The target was an auxin-binding protein from Gammaproteobacteria, or possibly one domain of it. The site spanned several strands and adjoining loops, mixing small side chains with charged ones, including three arginines.

Target sequence: MTANRIRDWLTGLALVLAVSTAQAATVQTQSTPSGLQIEMQSQLQPLTINQMHGWVISLTDTQGQAVNNADITVTGGMPTHDHGLATTPRITQQLGDGQYLLQGVRFHMPGLWQLELLIQIEETTYRAQVELNL

Starting antibody Fv: VH: QVQLVQSGAEVKKPGASVKVSCKGSGYTFDDQVIHWVRQAPGQRLEWIGEILIAYEYAKYNQKFKGRVTLTVDISASTAYMELSSLRSEDTAVYYCARDDYDPGGNLDTIWGQGTLVTVSS VL: DVVMTQSPLSLPVTPGEPASISCRSSQSLPVTPSYIKLNWYLQKPGQSPQLLIYGVSYRTSGVPDRFSGSGSGTDFTLKISRVEAEDVGVYYCMQDLFYPFTFGQGTKVEIK

Backbone model:
């Protein structure tokens, strides 16, 4: 009984190890000036070069409360290539509970990408930056 | 070659509507935003709005909200701008434009040839 | 709305001489990861506008290096180091960060 369980467990472990790891699809950052926590989750898993996709952006304040009615502009670029995204992503929907749907993202090259969020709430502009390695 | 070809000139009376078409060729049509811009005689360029093609999602200059509608027909590679309740001050050349990126990621902007809309009584 | 204000509005030049066009925005245009979303267009007589410069200082393909852009915050400049006859037309600055996107009044460059 024990020998067969050990062999079955190793066989099951080998099968689990053959499953490729998904690309990390969630990134977190904070704003400048301080006041916002930002989480971004990709709707494309794994993140794949040259496929157009969306991200869900979640905004919370320092007390953990959802931040609604923000105007979010997203730009991006590759620091080593001195150019931006090859598409023009836009926030197309406010999902509620501080969540926003960004659509039209496409990373056309492998490498280091930086995304910048400009987040306007009334008269205040917050900036946030995330990095992705594809 | 990437090209945007617009419909021909139009003459309209006040209160009518006009629908300008913008047909794209030489690339995948649905991966960008189409912008609409107008220029009244002797005046600056004025941004009307944009449509994110793949999601058929439009944003408008508030000046035109309620009178302008942007649409796309993805299967025909054509964008449309409809402006209603025309006034004489809507007389202008109307342009469509899109961003075009070369393989190195350098931006250019491709403009249609323009469509003259004349509103006169 | 972000108001873009150009100076001068008319710029007669002698061929071979430099030209400089100022553009001011009514609010600061912050840096994005790659560039500031401030662009320059040329509209030659009877033609559609064409992009010259994006991101303050990046020349689009085919634009000669006699065109250069600079600036930050609210103040931006387009320079032509040596004006040629083909450079005549109306130059517009344009911001495409804050909705609605807005253009300057235009600067008409012409040979005197």
């Amino acid at each position: 009984m024990t020998a067969n369980r050990i062999r079955d467990w190793l066989t099951g472990l080998a099968l689990v190890l053959a499953v490729s790891t998904a690309q990390a699809a969630t990134v977190q950052t904070q704003s400048t000036p301080s006041g916002l926590q930002i989480e971004m989750q990709s709707q494309l898993q794994p993140l794949t070069i040259n496929q157009m996709h969306g991200w869900v952006i979640s905004l919370t304040d320092t007390q953990g409360q959802a931040v609604n009615n923000a105007d979010i502009t997203v730009t991006g670029g590759m620091p080593t290539h001195d150019h931006g995204l090859a598409t023009t992503p836009r926030i197309t929907q406010q999902l509620g509970d501080g969540q926003y749907l960004l659509q039209g993202v496409r990373f056309h090259m492998p490498g280091l990408w930086q995304l910048e969020l400009l987040i306007q709430i009334e008269e205040t502009t917050y900036r946030a930056q995330v990095e992705l390695n594809l | 070659q990437v090209q945007l070809v617009q419909s021909g000139a139009e003459v309209k009376k006040p209160g009518a509507s006009v629908k300008v078409s913008c047909k794209g060729s030489g690339y995948t049509f649905d991966d960008q935003v189409i912008h609409w811009v107008r220029q009244a005689p002797g005046q600056r360029l004025e941004w009307i709005g944009e449509i994110l093609i793949a999601y058929e999602y439009a944003k408008y200059n508030q000046k035109f909200k309620g009178r302008v509608t942007l649409t796309v027909d993805i299967s025909a590679s054509t964008a449309y701008m409809e402006l209603s309740s025309l006034r004489s001050e809507d007389t202008a050349v109307y342009y469509c434009a899109r961003d075009d990126y070369d393989p190195g990621g350098n931006l250019d902007t491709i403009w249609g040839q323009g469509t003259l809309v004349t509103v006169s009584s | 709305d972000v108001v873009m204000t150009q100076s001068p509005l008319s710029l007669p030049v002698t061929p071979g001489e430099p030209a400089s066009i100022s553009c001011r925005s009514s609010q600061s245009l912050p840096v994005t990861p790659s560039y500031i979303k401030l662009n320059w267009y040329l509209q030659k007589p009877g033609q559609s506008p064409q992009l010259l410069i994006y991101g303050v200082s990046y020349r689009t393909s085919g634009v000669p290096d006699r065109f250069s852009g600079s600036g930050s915050g609210t103040d931006f400049t387009l320079k032509i180091s040596r004006v040629e006859a083909e450079d005549v037309g109306v130059y517009y600055c344009m911001q495409d960060l804050f909705y609605p996107f807005t253009f300057g009044q235009g600067t008409k460059v012409e040979i005197k």

All structures and outcomes here were computed, and none was checked by experiment. Antibody residues carry H: for the heavy chain or L: for the light, target residues have no prefix, and numbering runs sequentially along each chain.

The first mutant changed H:aspartate 30 to glycine in CDR-H1, where the aspartate had no lasting contact with the target. The swap was judged a likely setback, and the starting design remained the current lead. The mutant could not be placed reliably on the target, so contacts offered no explanation.

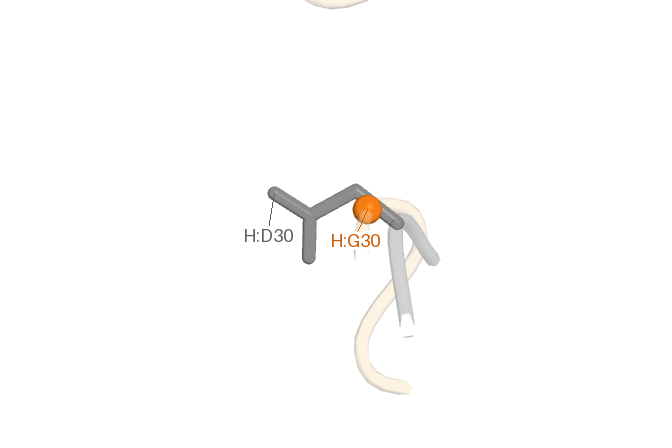
H:aspartate 30 to glycine, with the old side chain gray and the new orange; target residues, blue in close-ups, were too distant to draw here. Only one of the repeated predictions is pictured each time, with dashes for its possible hydrogen bonds; the text follows the consensus of the predictions, so the two can differ.

Nearby came H:valine 33 to tryptophan, replacing a residue that rested against Thr88. Should this swap be made, the prediction ran, recognition would deteriorate sharply. No dependable complex emerged, perhaps because an indole could not fit where the small valine had sat.

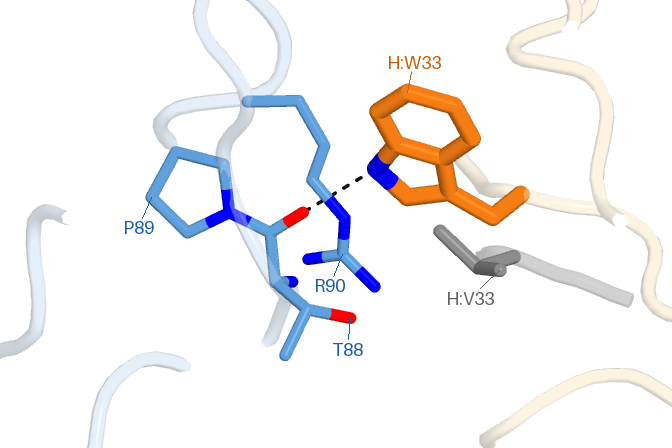
H:valine 33 to tryptophan, beside Thr88, Pro89 and Arg90.

In CDR-H3, H:aspartate 99 to proline replaced a side chain that only grazed Thr88. Compared with the current lead, it was predicted to enhance affinity, and it was kept. The proline made no persistent contact, so any benefit was probably indirect, from stiffening the loop or removing a charge near the interface.

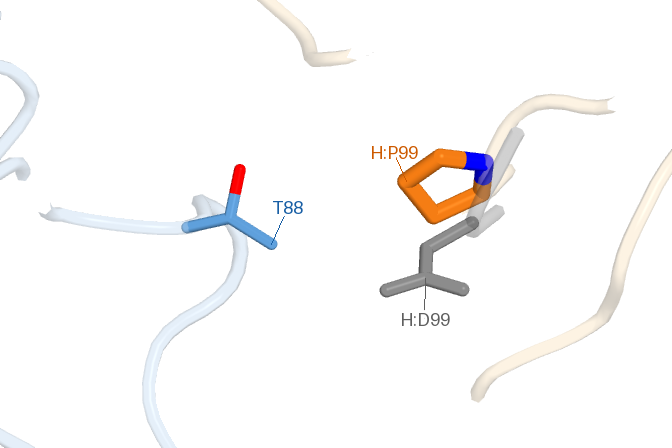
H:aspartate 99 to proline, near Thr88.

H:tyrosine 55 to tryptophan enlarged a CDR-H2 ring lying against Met52, Gln103 and Gly104. Relative to the current lead, the modelled interaction became much weaker. Tryptophan touched the same residues, and L:Ser34 even gained contact with Gly77, so the contacts did not explain the drop.

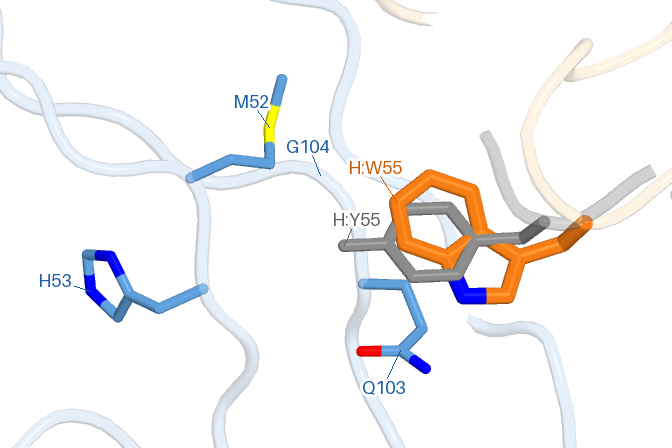
H:tyrosine 55 to tryptophan, among Met52, His53, Gln103 and Gly104.

In CDR-L1, L:proline 33 to lysine replaced a ring nestled against Thr75, Gly76, Gln114 and Glu116. Introduced into this binder, it was neutral for predicted binding and was not kept. Lysine merely brushed Gln114, and H:Tyr55 lost Met52. New contacts from L:Pro30 to Arg127 and L:Phe98 to Leu118 may have compensated.

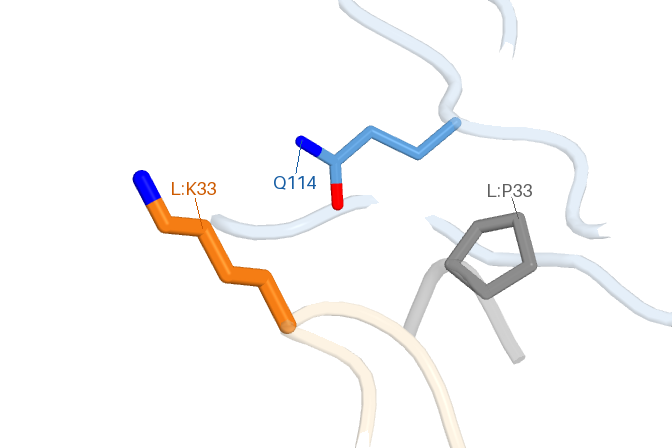
L:proline 33 to lysine near Gln114, with the old binder laid onto the new pose.

Next door, L:serine 34 to glycine removed a side chain that skimmed Gly77, Met78, His83 and Gly84. Once it was made, the computed interaction stayed about the same, and the lead was unchanged. Glycine held no contact and L:Tyr99 stopped leaning on Arg90, suggesting that neither the serine nor that packing contributed much.

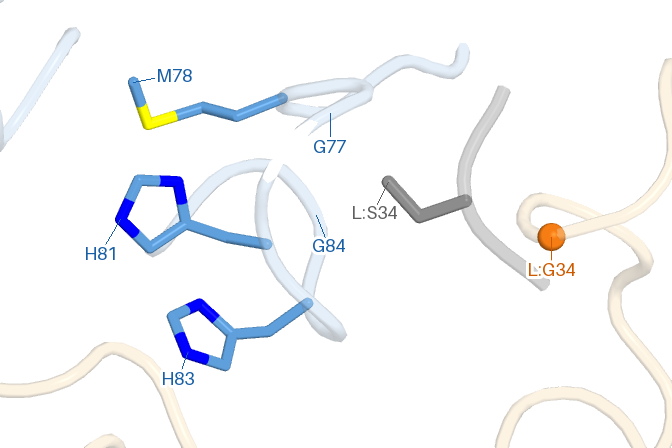
L:serine 34 to glycine, near Gly77, Met78, His83 and Gly84.

L:lysine 37 to glutamine shortened and neutralized a CDR-L1 residue lying against Thr75. This was predicted to be a setback. Glutamine had no steady partner, so the cost plausibly came from lost contact with the strand.

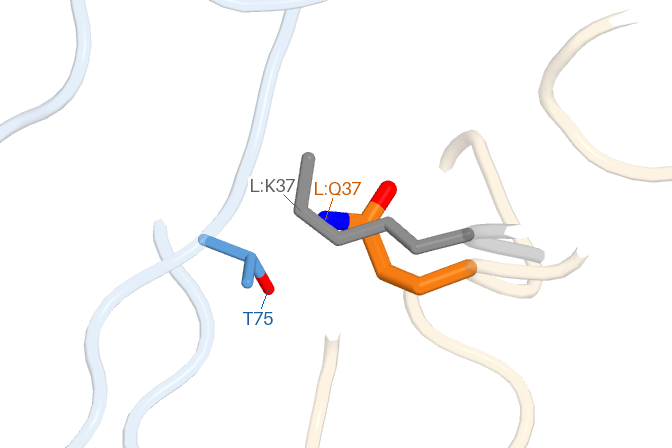
L:lysine 37 to glutamine, beside Thr75.

A double mutant combined H:glutamine 32 to tyrosine with L:serine 34 to glycine. The glutamine had hydrogen-bonded to the backbone of Ala86, while the serine lightly touched the patch around His83. With both swaps, recognition was expected to deteriorate badly. The tyrosine leaned on Arg106, the glycine grazed the His83 patch, and the antibody shifted. H:Asp31 and H:Glu50 gained hydrogen bonds to Arg106 and Thr88, respectively, but H:Val33 lost Thr88, H:Tyr55 lost Gly104, and H:Gly104 lost its bond to His83. Since the light-chain swap alone had been neutral, replacing the glutamine was the likelier cause.

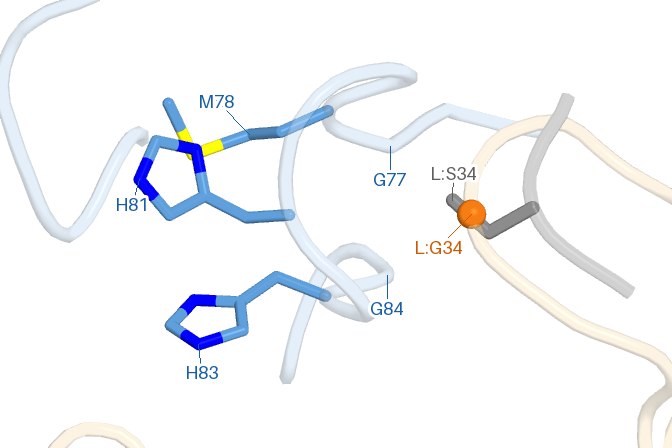
L:serine 34 to glycine in the double mutant, near Gly77, Met78, His81 and His83.

Another pair joined H:glycine 104 to tyrosine with L:proline 33 to histidine. The glycine, in CDR-H3, had bonded to His83 through its backbone, and the proline had sat against Thr75, Gly76, Gln114 and Glu116. Compared with the current lead, the pair was predicted to preserve affinity, and it was not adopted. Tyrosine kept the His83 bond, which needed no particular side chain. Histidine met Gln114 and made a backbone hydrogen bond to Glu116, perhaps replacing what proline had offered.

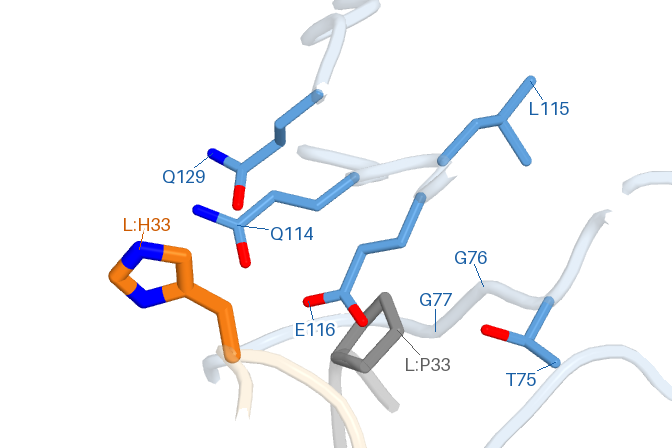
L:proline 33 to histidine, among Thr75, Gly76, Gln114 and Glu116.

H:tyrosine 57 to arginine came with L:threonine 60 to alanine. The CDR-H2 tyrosine had covered Thr92 and hydrogen-bonded to the Ile91 backbone, whereas the CDR-L2 threonine had no regular contact. Relative to the current lead, the predicted interaction was far weaker, with no trustworthy placement. Trading a ring for a positive charge near Arg90 was a plausible cause, though neither swap was tested alone.

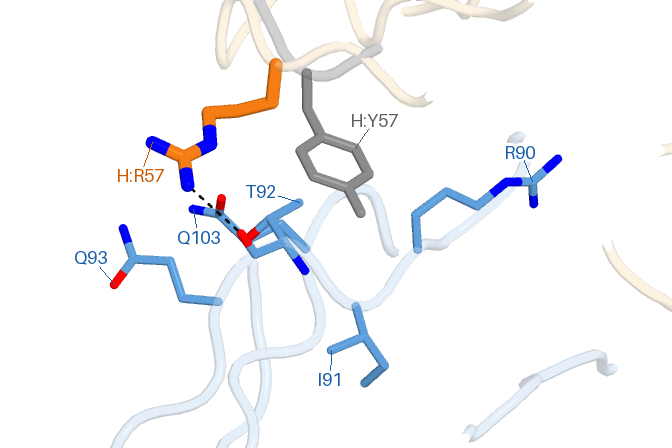
H:tyrosine 57 to arginine, near Arg90, Ile91 and Thr92.

H:aspartate 30 to tryptophan revisited a residue that, in the current lead, just reached Met52. In this binder it was a neutral change for computed binding, and aspartate stayed. The indole settled against Met52 and L:Pro30 met Arg127, to no evident benefit. Since tryptophan was tolerated where glycine was not, backbone restraint may have mattered more here than charge.

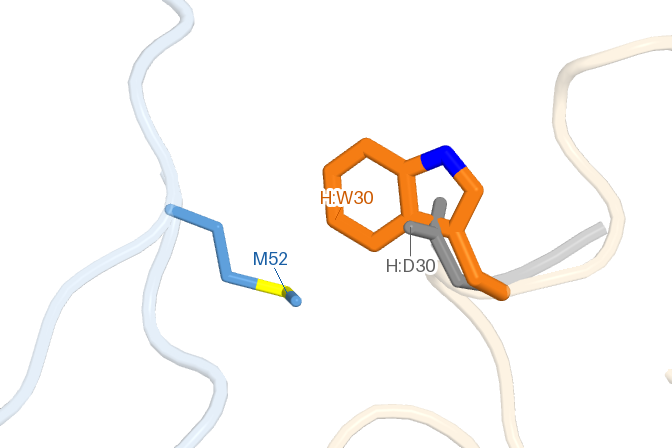
H:aspartate 30 to tryptophan, beside Met52.

L:serine 34 to methionine lengthened the residue that skimmed Gly77, Met78, His83 and Gly84. Once it was made, the modelled interaction was strengthened, and this mutant became the current lead. Methionine pressed against Asp82 and His83, L:Thr32 bonded to Glu116, and H:Glu50 packed against Arg90, although H:Tyr55 lost Met52 and L:Tyr99 its packing with Arg90. The long, flexible side chain probably filled space that serine and glycine left empty.

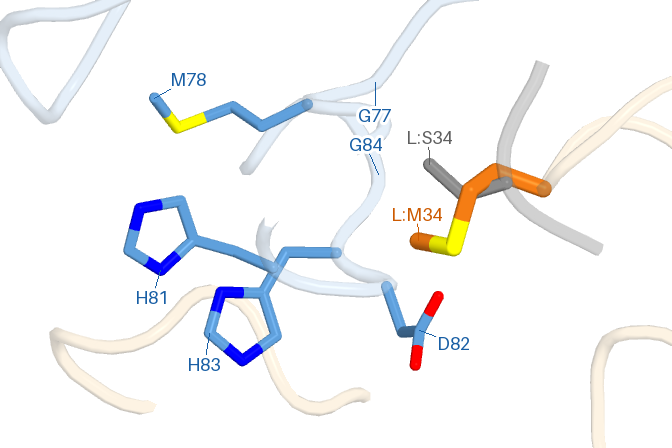
L:serine 34 to methionine, near Gly77, Asp82 and His83.

L:valine 31 to aspartate was paired with L:tyrosine 99 to aspartate. The valine had brushed Arg127, and the CDR-L3 tyrosine had hydrogen-bonded to Arg90. The pair was likely a wash and was not carried forward. L:Asp31 made a backbone hydrogen bond to Arg127, while L:Asp99 lost touch with the target and H:Lys59 ended up near the similarly charged Arg90. Gains and losses may have cancelled.

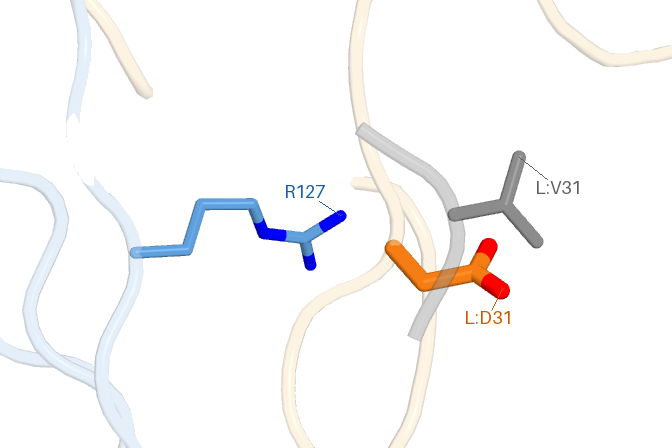
L:valine 31 to aspartate, beside Arg127.

H:glycine 104 to asparagine again altered the residue whose backbone held His83. Should this swap be made, recognition was expected to continue essentially unaltered, so glycine stayed. The bond survived, as it had with tyrosine, suggesting that the main chain did the work here.

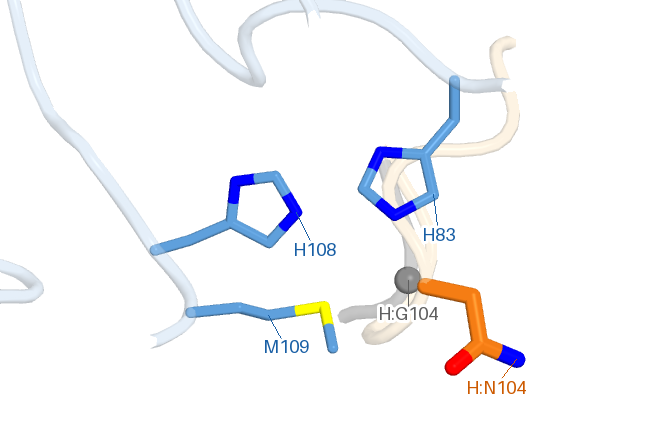
H:glycine 104 to asparagine, near His83, His108 and Met109.

L:valine 31 to glycine arrived with L:lysine 37 to phenylalanine. The valine had only grazed Arg127, and the lysine had rested on Thr75. Compared with the current lead, the pair was predicted to enhance affinity, and both swaps were kept. Glycine made a backbone hydrogen bond to Arg127, and phenylalanine lay against Thr73. Across the interface, H:Tyr101 gained bonds to Thr88 and the Thr87 backbone, and H:Tyr55 to the Gly104 backbone, while H:Tyr57 let go of Ile91 and H:Glu50 lost its packing with Arg90. The ring may have supplied the strand contact that glutamine lacked, and glycine may have let the loop settle, but their contributions could not be separated.

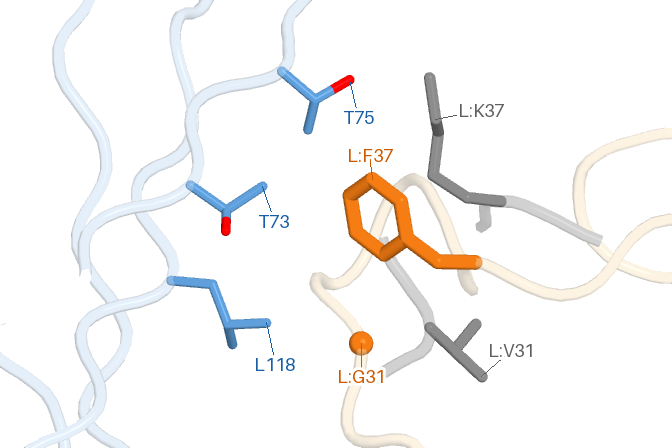
L:lysine 37 to phenylalanine and L:valine 31 to glycine, with Thr73, Thr75 and Leu118.

The best design overall carried H:Pro99, L:Gly31, L:Met34 and L:Phe37. It ranked far above the start, with a confidently predicted interface.

Final sequence: VH: QVQLVQSGAEVKKPGASVKVSCKGSGYTFDDQVIHWVRQAPGQRLEWIGEILIAYEYAKYNQKFKGRVTLTVDISASTAYMELSSLRSEDTAVYYCARPDYDPGGNLDTIWGQGTLVTVSS VL: DVVMTQSPLSLPVTPGEPASISCRSSQSLPGTPMYIFLNWYLQKPGQSPQLLIYGVSYRTSGVPDRFSGSGSGTDFTLKISRVEAEDVGVYYCMQDLFYPFTFGQGTKVEIK

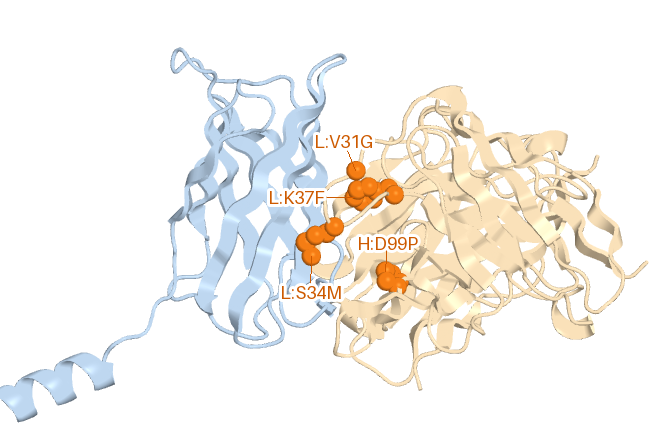
The whole final complex, with the target pale blue, the binder pale orange and side chains that differ from the start as orange spheres.

On the heavy chain, the predictions favored acids facing the target's arginines, with H:Asp31 at Arg106 and H:Glu50 at Arg90. Around these sat a compact H:Val33 on Thr88, H:Gln32 bonded to the Ala86 backbone, and three tyrosines: H:Tyr55 over Met52, Gln103 and Gly104, H:Tyr57 on Thr92, and H:Tyr101 along Ala86 to Thr88. Proline was preferred to aspartate at H:99.

On the light chain, they favored hydrophobic side chains against the strands. L:Met34 ended up on Gly77 and Glu116, L:Phe37 on Thr73, L:Leu97 on Thr73 and Leu118, and L:Phe98 on Gln120, supported by hydrogen bonds from CDR-L1 to Glu116 and Arg127. L:33 and H:104 tolerated quite different side chains. The predictions argued against tryptophan at H:33 or H:55, glycine at H:30 and glutamine at L:37, and, on the less certain evidence of double mutants, against tyrosine at H:32 and arginine at H:57.